Designing a small binder for an Rrf2 family regulator

How can a small helical protein cover a surface that mixes greasy side chains with charged groups and exposed backbone? Nonpolar atoms gain from burial, while polar ones need a partner to replace the water they lose. The surface here belongs to an Rrf2 family transcriptional regulator from an Acidimicrobiia bacterium.

Target sequence: MRLELTSRTDLALRALRSLHDAGTRVKRADLAAELDTTPDFLARVVAPLVRQKWVTSERGPSGGYATDVSVASVSVFDLVAAIEGVPDESRCVLRSGPCDANERCALHDAWTRARNALTAELQTTRIID

Starting binder, 91 residues: GQDEQDLLEKYSLSFLIYFQQLIIFVYLAAEDAVKKGMSKKELKKLMKKAAKNMAKDFVPDPDINKDEILKFFDSVVEEQVDRIFSILKSQ

Predicted structure:
């Protein structure tokens, strides 16, 4: 598995950790400023976190974002899946595109074992300590 | 500077995941190479190509210096292949 992580995933992690550390509801503009991003981009990144119910969103002058208690059980794998989707296991490490079904590259077995080990590690690694 | 530290904090998850995958990969590839009788030089060549592809997948932001990431991954391969071959051949 070649992970194609994006800035969205890193921003989502930073947002969850910042909200957890705050322990209160944080306005979108304040969180965006803390994370060095725009409120609009932050809102797009947080939307899947709200769908997962890891973050609650409230409108109005006292509104903003807060973490739900469920965030304590979220793994790195859960976060990546929520933001990026399921990783593409077909990508070849030695070439652009999928591995040749009829010819395995010299590193195929080691890559597969490394990917499986990483996946297992991500599934047991919590995003919140 | 603060700018460099902010970029590392901004992409720390992506960096850690790619770095961790590279470390696990180098170890398992070196084990296989010793078992198959592949030379250290041949393994380094293949692993540097793989690390280059991994580094290309890492850089989603134009502000990140691709050359620094590539050089770092390349040096990790060089150092870790040497270390692991030394350990495995000494057994």
């Amino acid at each position: 598995m070649r992970l194609e992580l994006t800035s969205r995933t890193d921003l989502a992690l930073r947002a969850l950790r910042s909200l957890h550390d705050a322990g209160t509801r944080v306005k979108r503009a304040d969180l965006a400023a803390e994370l060095d991003t725009t409120p609009d981009f932050l809102a797009r990144v947080v939307a899947p976190l709200v769908r997962q119910k890891w973050v609650t969103s409230e409108r109005g002058p006292s509104g903003g974002y807060a973490t739900d208690v469920s965030v304590a059980s979220v793994s790195v794998f859960d976060l990546v899946a929520a933001i990026e989707g399921v990783p593409d296991e077909s990508r070849c490490v030695l070439r652009s595109g999928p591995c040749d079904a009829n010819e395995r590259c010299a590193l195929h077995d080691a890559w597969t074992r490394a990917r499986n080990a990483l996946t297992a590690e991500l599934q047991t690694t919590r995003i919140i300590d | 500077g603060q700018d460099e530290q902010d970029l590392l904090e901004k992409y720390s998850l992506s960096f850690l995941i790619y770095f961790q995958q590279l470390i696990i990969f180098v170890y398992l590839a070196a084990e296989d190479a010793v078992k198959k009788g592949m030379s250290k030089k041949e393994l380094k060549k293949l692993m540097k190509k793989a690390a280059k592809n991994m580094a290309k997948d890492f850089v989603p932001d134009p502000d990140i210096n691709k050359d620094e990431i590539l050089k770092f991954f390349d040096s990790v391969v060089e150092e870790q292949v040497d270390r692991i071959f030394s350990i495995l051949k000494s057994q």

All structures and outcomes below are computed, not measured, and real binding may differ. The binder initially meets the target with its first two helices. Each mutant is compared with the parent, the best design so far. Target residues are labelled as such; all others belong to the binder.

1. The first mutant carries Y18H, Q20I, I24E and L28F, all in helix 1. Y18 hydrogen-bonds to the backbone of target L3, Q20 grazes target L118, I24 touches target A114, and L28 covers target A110, R113 and A114. Is this an upgrade or a downgrade? Prediction: neither; a sideways move, so the parent stays. H18 loses the tyrosine's contacts, E24 brings like charge near target E121, and F28 keeps the leucine's partners. Gains and losses may cancel.

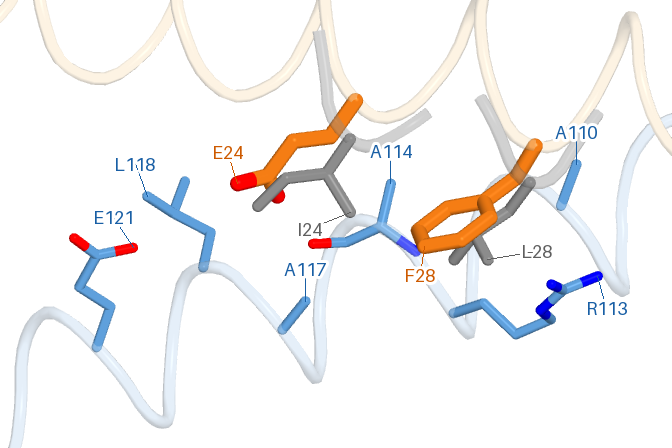
L28F and I24E near target A110, R113, A114 and E121, with old side chains gray, new ones orange and target residues blue. The close-ups each come from a single predicted structure, whose polar contacts are dashed; some don't hold up in repeat predictions, and the text doesn't count them.

2. Q21 lies against target W111 and L118, I24 and L28 flank target A114, and V59 in helix 2 has no steady partner. Do Q21L, I24F, L28F and V59T strengthen modelled binding? Prediction: yes, and this mutant becomes the parent. L21 adds target A114 and R115, both phenylalanines reach target A117, F24 also meets target L118, and T59 touches target R2 and L3. Fuller nonpolar coverage of the target helix probably helps, though no substitution is isolated.

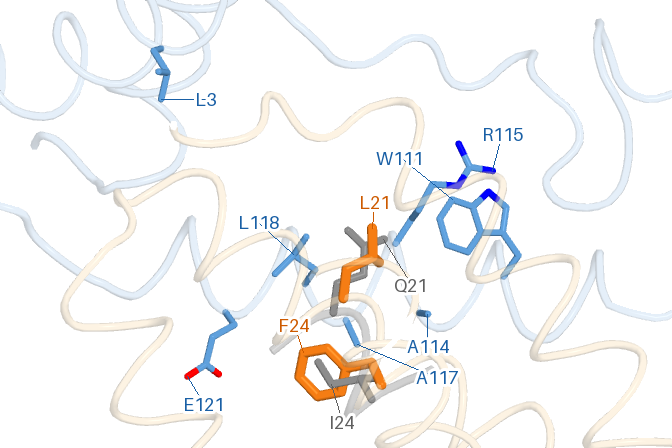
Q21L and I24F beside target W111, A114, A117 and L118.

3. M54 in helix 2 rests on target W111, while R83 in helix 3 makes no lasting contact. Are M54L and R83K harmful or helpful? Prediction: neither, apparently, and they are dropped. L54 keeps target W111 and adds target V93; K83 remains unengaged. Leucine seems an adequate nonpolar substitute for methionine here.

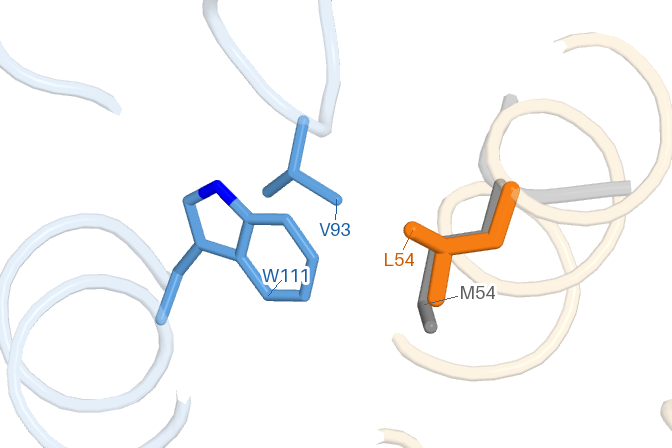
M54L beside target V93 and W111.

4. In helix 2, L46 touches target L107, M54 target W111, and T59 target R2 and L3; K56 is free. In what direction, if any, would L46Q, M54V, K56Q and T59V move expected binding? Prediction: it stays put, as does the parent. Q46 and Q56 only graze the target, V54 retains target W111, and V59 loses contact. This suggests that threonine contributed little to the gain in mutant 2.

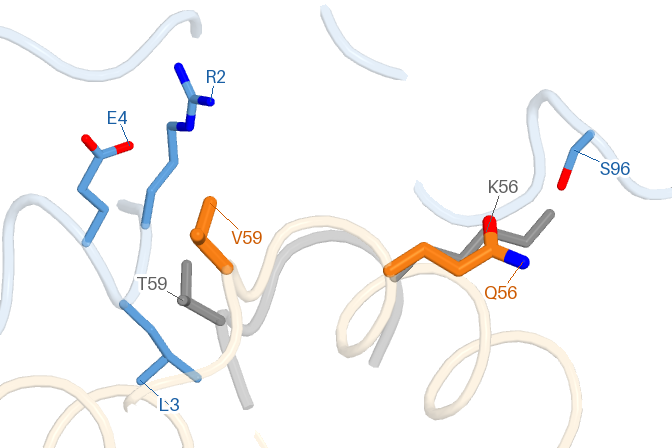
T59V and K56Q with target R2, L3, E4 and S96.

5. F25 sits among target V93, L107, A110 and W111, while I69 in helix 3 has no steady target contact. True or false: F25L with I69V changes predicted binding very little. Prediction: true, and neither is kept. L25 retains only target A110 and W111, but M54 now reaches target V93 and L46 reaches target A106. Neighbors may compensate for the missing ring.

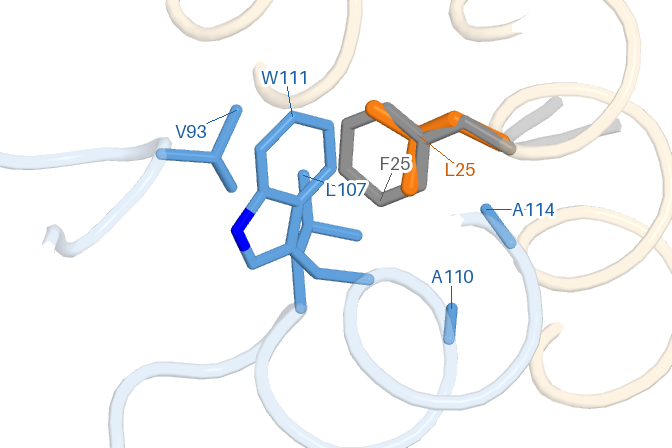
F25L among target V93, L107, A110 and W111.

6. S14 grazes target T6, Q20 touches target L118, and L21 and F25 share target W111. Which way do S14Q, Q20F, L21I and F25L shift modelled affinity? Prediction: neither way, so the parent stands. Q14 meets target L5, F20 hardly reaches target L118, and L25 again covers less than phenylalanine. I21 keeps the leucine's partners, suggesting that either branched shape fits.

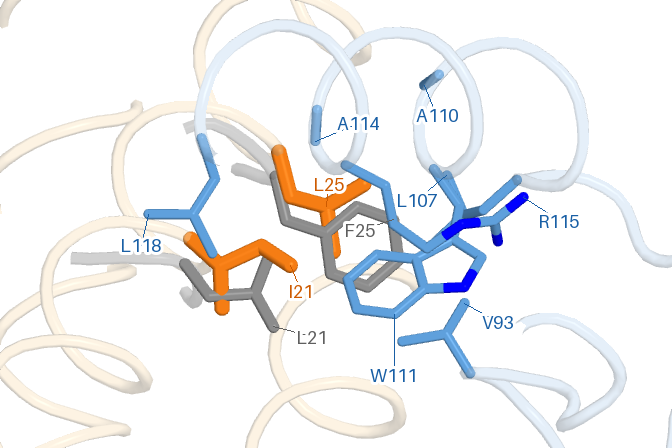
L21I and F25L near target A110, W111, A114 and L118.

7. Q20 and F24 both touch target L118, and F24 also covers target A114 and A117. Is the Q20N, F24L mutant an upgrade or a downgrade? Prediction: neither, and it is set aside. The shorter N20 only brushes target L118, while L24 preserves the ring's contacts. Aromatic character therefore seems unnecessary at position 24.

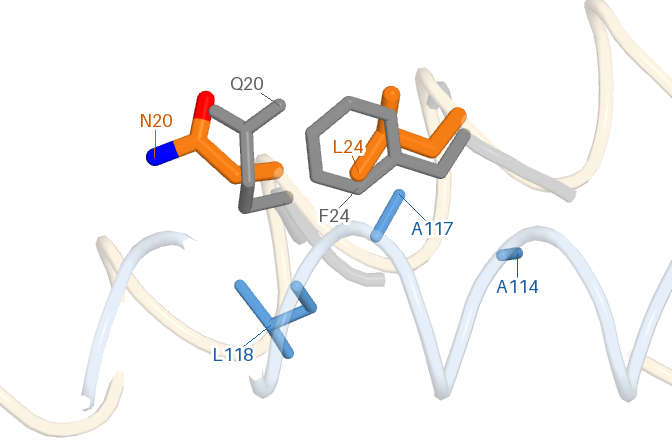
F24L and Q20N beside target A114, A117 and L118.

8. I17 lies against target L118 and L122, and K49 against target L94. Do I17V and K49V strengthen computed binding? Prediction: no, it stays about the same, and the parent is retained. Both valines keep those partners. Lysine probably offers target L94 its hydrocarbon stem, a role that valine can also fill.

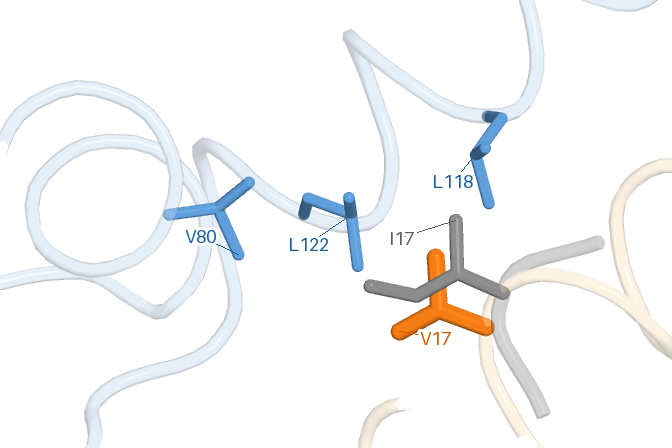
I17V near target V80, L118 and L122.

9. Q20 touches target L118, and F28 spans target A110, R113, A114 and A117. Are Q20F and F28E harmful or helpful? Prediction: neither, apparently; the parent is unchanged. F20 makes only glancing contact. E28 gives up target A117 and forms a salt bridge with target R113, while E31 loses its own. One charge pair may simply replace another.

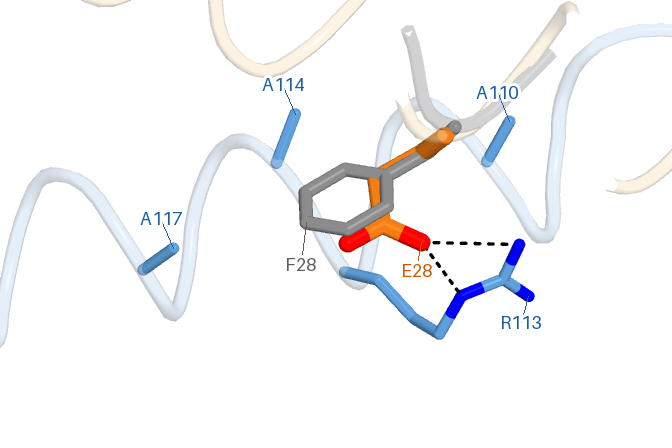
F28E beside target A110, R113, A114 and A117.

10. L43 brushes target L107, and T59 touches target R2 and L3. Where, if anywhere, would L43M and T59Y move expected binding? Prediction: nowhere, so neither is adopted. M43 is as marginal as leucine, and Y59 finds no steady partner. Both positions appear peripheral.

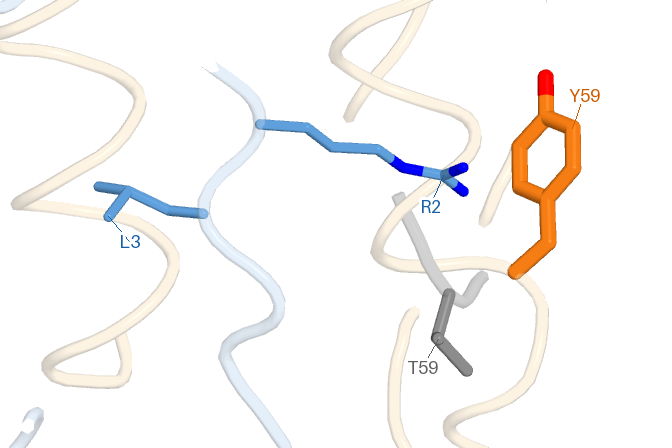
T59Y near target R2 and L3.

11. S12 touches target T6, F25 covers the patch around target W111, and D61 ends helix 2 without a stable partner. True or false: S12I, F25L and D61H together change predicted binding very little. Prediction: false; it improves, giving a new parent. I12 grazes target D10, L25 keeps target A110 and W111, and H61 has no steady contact. Elsewhere, K10 forms a salt bridge with target D36, although it also nears the positive target R14. Since F25L was neutral in earlier combinations, the other substitutions may matter more, but the contacts offer no clear explanation.

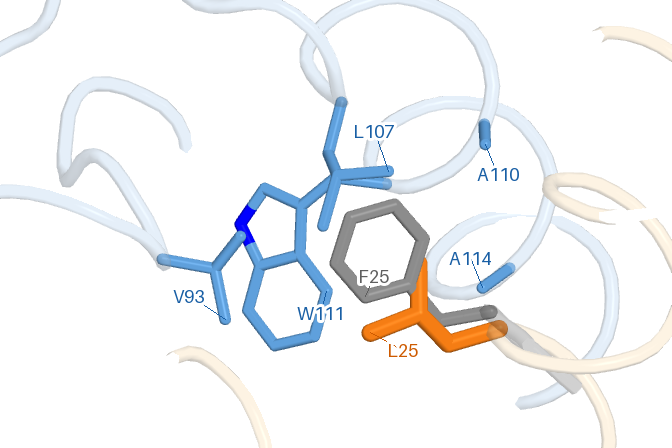
F25L with target V93, L107, A110 and W111.

12. K10 pairs with target D36, E31 pairs with target R113, F28 lies beside that arginine, and A50 touches target V93. Which way do K10F, F28V, E31R and A50I shift modelled affinity? Prediction: sharply downward, and the parent stays. No reliable bound arrangement emerges, so new contacts cannot be read. Lost salt bridges, repulsion between R31 and target R113, and crowding at position 50 are all possible causes.

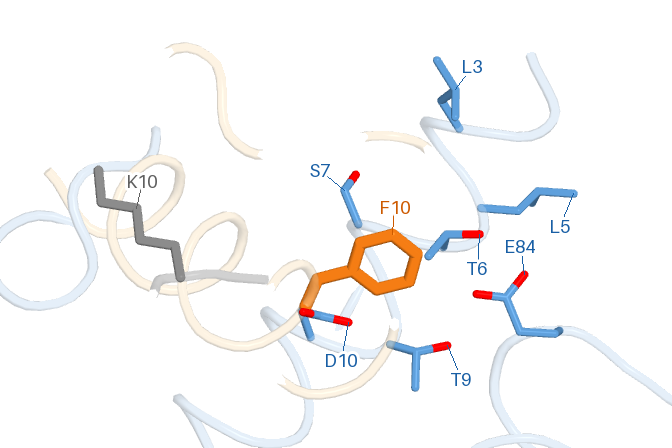
K10F laid onto the parent's pose, near target T6, S7, T9 and D10.

13. P60, late in helix 2, grazes target S7, and P62 in the following loop has no steady contact. Is the P60A, P62Q mutant an upgrade or a downgrade? Prediction: an upgrade, and it becomes the parent. A60 has no lasting partner, but Q62 and Y18 both gain hydrogen bonds to the backbone of target L5. Removing the prolines may let this segment settle against the target's N-terminal stretch, though their separate effects are unknown.

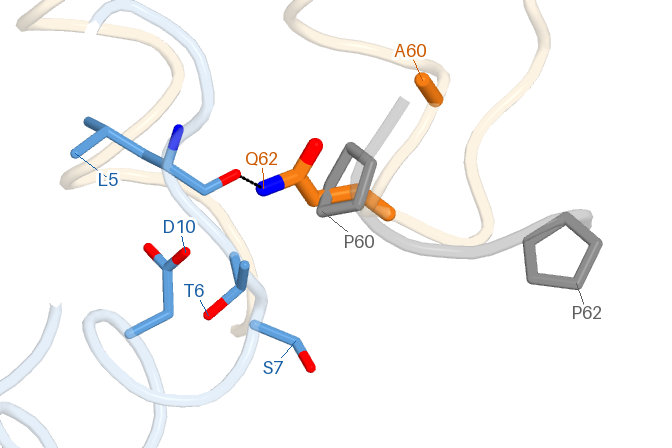
P62Q and P60A near target L5, T6 and S7, with the old binder laid onto the new pose.

14. D3 and D6, near the binder's N-terminus, make no steady target contacts. Do D3E and D6K strengthen computed binding? Prediction: no, it remains about the same, and both are dropped. Neither new side chain engages the target, so even the charge reversal probably lies too far away to matter.

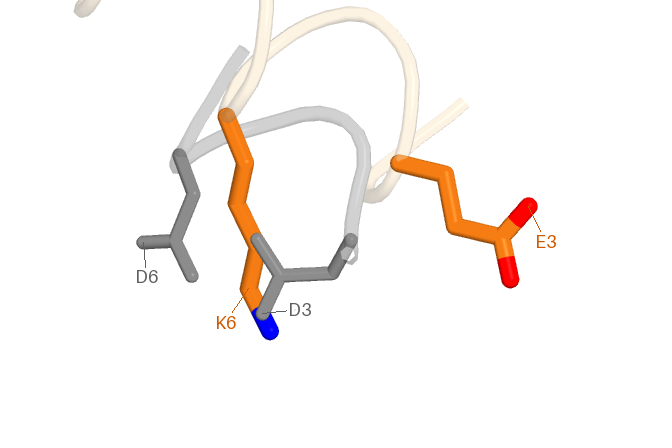
D3E and D6K, with no target residue close enough to show.

15. L7 in helix 1 and L70 in helix 3 also lack target partners. Are L7E and L70A harmful or helpful? Prediction: neither, apparently, and the parent stands. The replacements stay off the interface. Losing leucines could affect the binder's own stability, which this comparison does not settle.

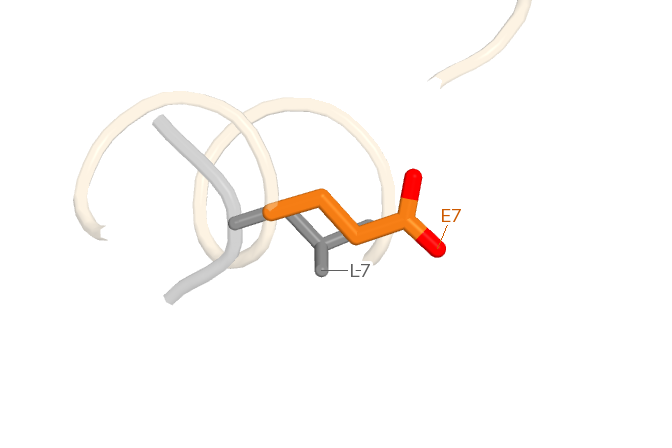
L7E, with no target residue close enough to show.

16. K10 pairs with target D36, Y11 touches target D10, Y18 hydrogen-bonds to the backbone of target L3, E4 and L5, and L25 meets target A110 and W111. Where would K10H, Y11R, Y18F and L25W move expected binding? Prediction: far downward, so they are discarded. The binder shifts: H10 lacks the salt bridge, R11 and F18 disengage, and L13 and S14 lose their hydrogen bonds to target D10. W25 reaches target L107, but its bulk may displace the helix. The missing hydroxyl of Y18 could contribute, although mutant 1 tolerated losing that tyrosine.

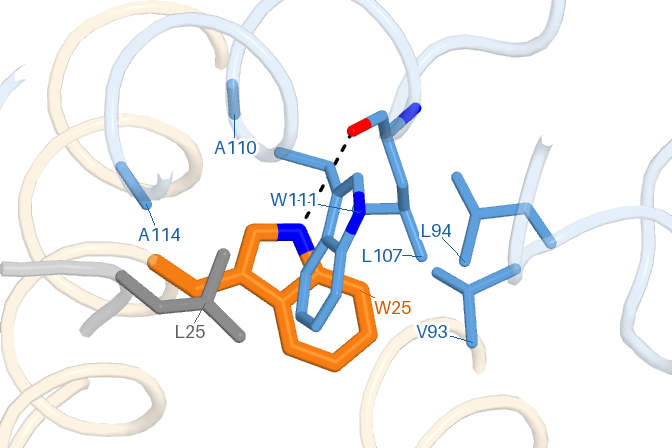
L25W among target V93, L107, A110 and W111.

17. G1, I23 and V26 have no steady target contacts, while F24 covers target A114, A117 and L118. True or false: G1N, I23L, F24L and V26I change predicted binding very little. Prediction: true, and the parent is kept. L24 again holds the same partners, and the other replacements stay unengaged. New hydrogen bonds from Q20 to target E121 and from H61 to target E4 bring no evident net gain.

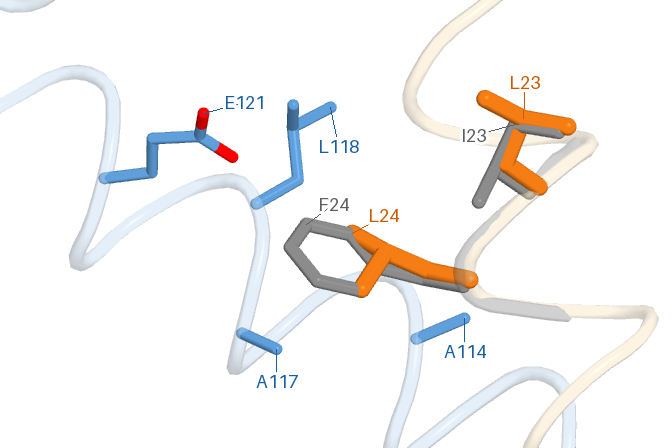
F24L and I23L near target A114, A117, L118 and E121.

18. Binder L13 rests on target L13 and makes a backbone hydrogen bond with target D10; L25 lies against target A110 and W111. Which way do L13R and L25Q shift modelled affinity? Prediction: steeply downward, and the parent remains. The complex has no dependable predicted arrangement. Both substitutions put polar groups at nonpolar contacts, where shedding water is probably costly; either could be responsible.

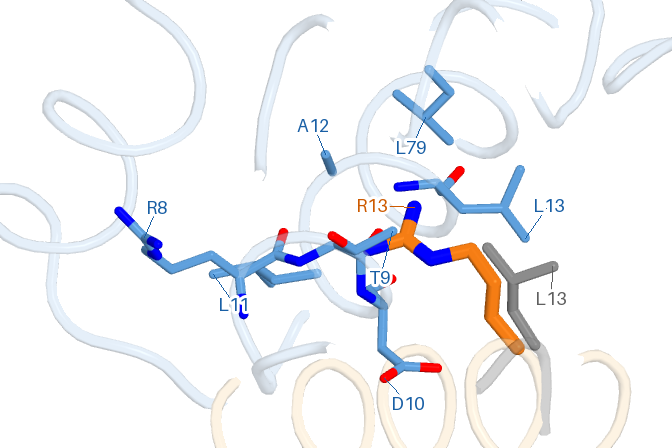
L13R laid onto the parent's pose, near target D10, L13 and L79.

19. K10 and E31 form salt bridges with target D36 and R113, respectively, while D57 sits near the like-charged target E4. Is the K10Q, E31K, D57K mutant an upgrade or a downgrade? Prediction: a downgrade, so it is not kept. Both bridges disappear, Q10 only skims target D10 and R14, and K57 grazes the positive target R91. Losing those charge pairs plausibly outweighs any relief near target E4.

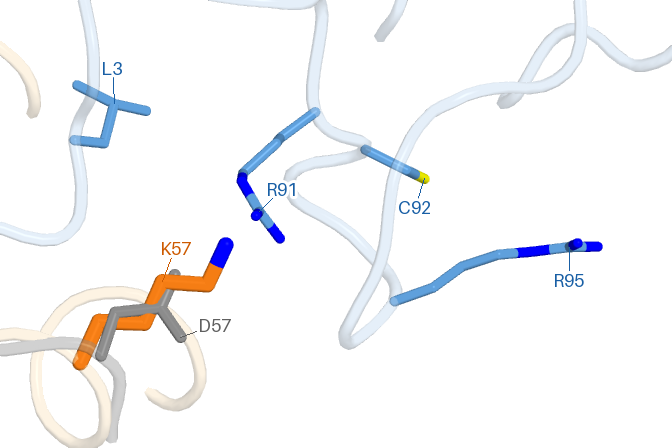
D57K near target L3, R91 and R95.

The best design is mutant 13, which accumulates S12I, Q21L, I24F, F25L, L28F, V59T, P60A, D61H and P62Q. It is predicted to bind far better than the start, with a confidently modelled interface.

Final binder: GQDEQDLLEKYILSFLIYFQLLIFLVYFAAEDAVKKGMSKKELKKLMKKAAKNMAKDFTAHQDINKDEILKFFDSVVEEQVDRIFSILKSQ

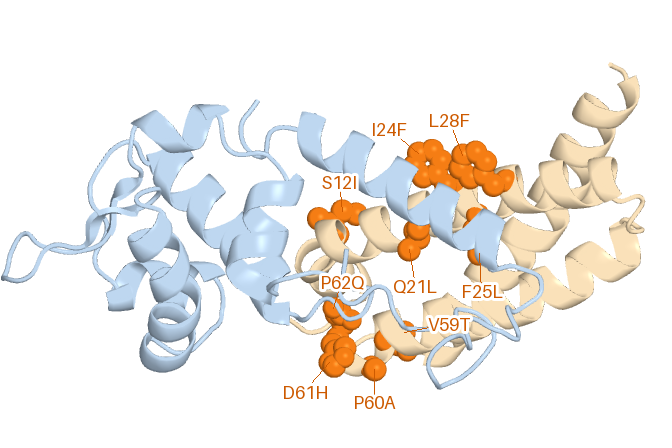
The final complex, with the target pale blue, the binder pale orange and side chains that differ from the start as orange spheres.

What does this target want? The predictions favor a nonpolar face on helix 1, with positions 17, 21, 24, 25 and 28 covering the target helix from A110 to L122, and binder L13 meeting target L13. Branched aliphatic residues suit 17 and 21, and leucine or phenylalanine suits 24 and 25. Position 28 accepts either of those, or a glutamate paired with target R113. Helix 2 adds a small A50 against target V93 and a nonpolar residue at 54 against target W111.

Around this core, the favored design places acidic E31 and D32 by target R113, K10 by target D36, S14 by target D10, and hydrogen-bonding Y18 and Q62 along the target's N-terminal backbone, with no proline at 60 or 62. The predictions argue against polar replacements at 13 and 25 together, and against combinations that put tryptophan at 25, or that remove K10 while making 31 positive. These warnings come from grouped substitutions, so individual blame remains uncertain.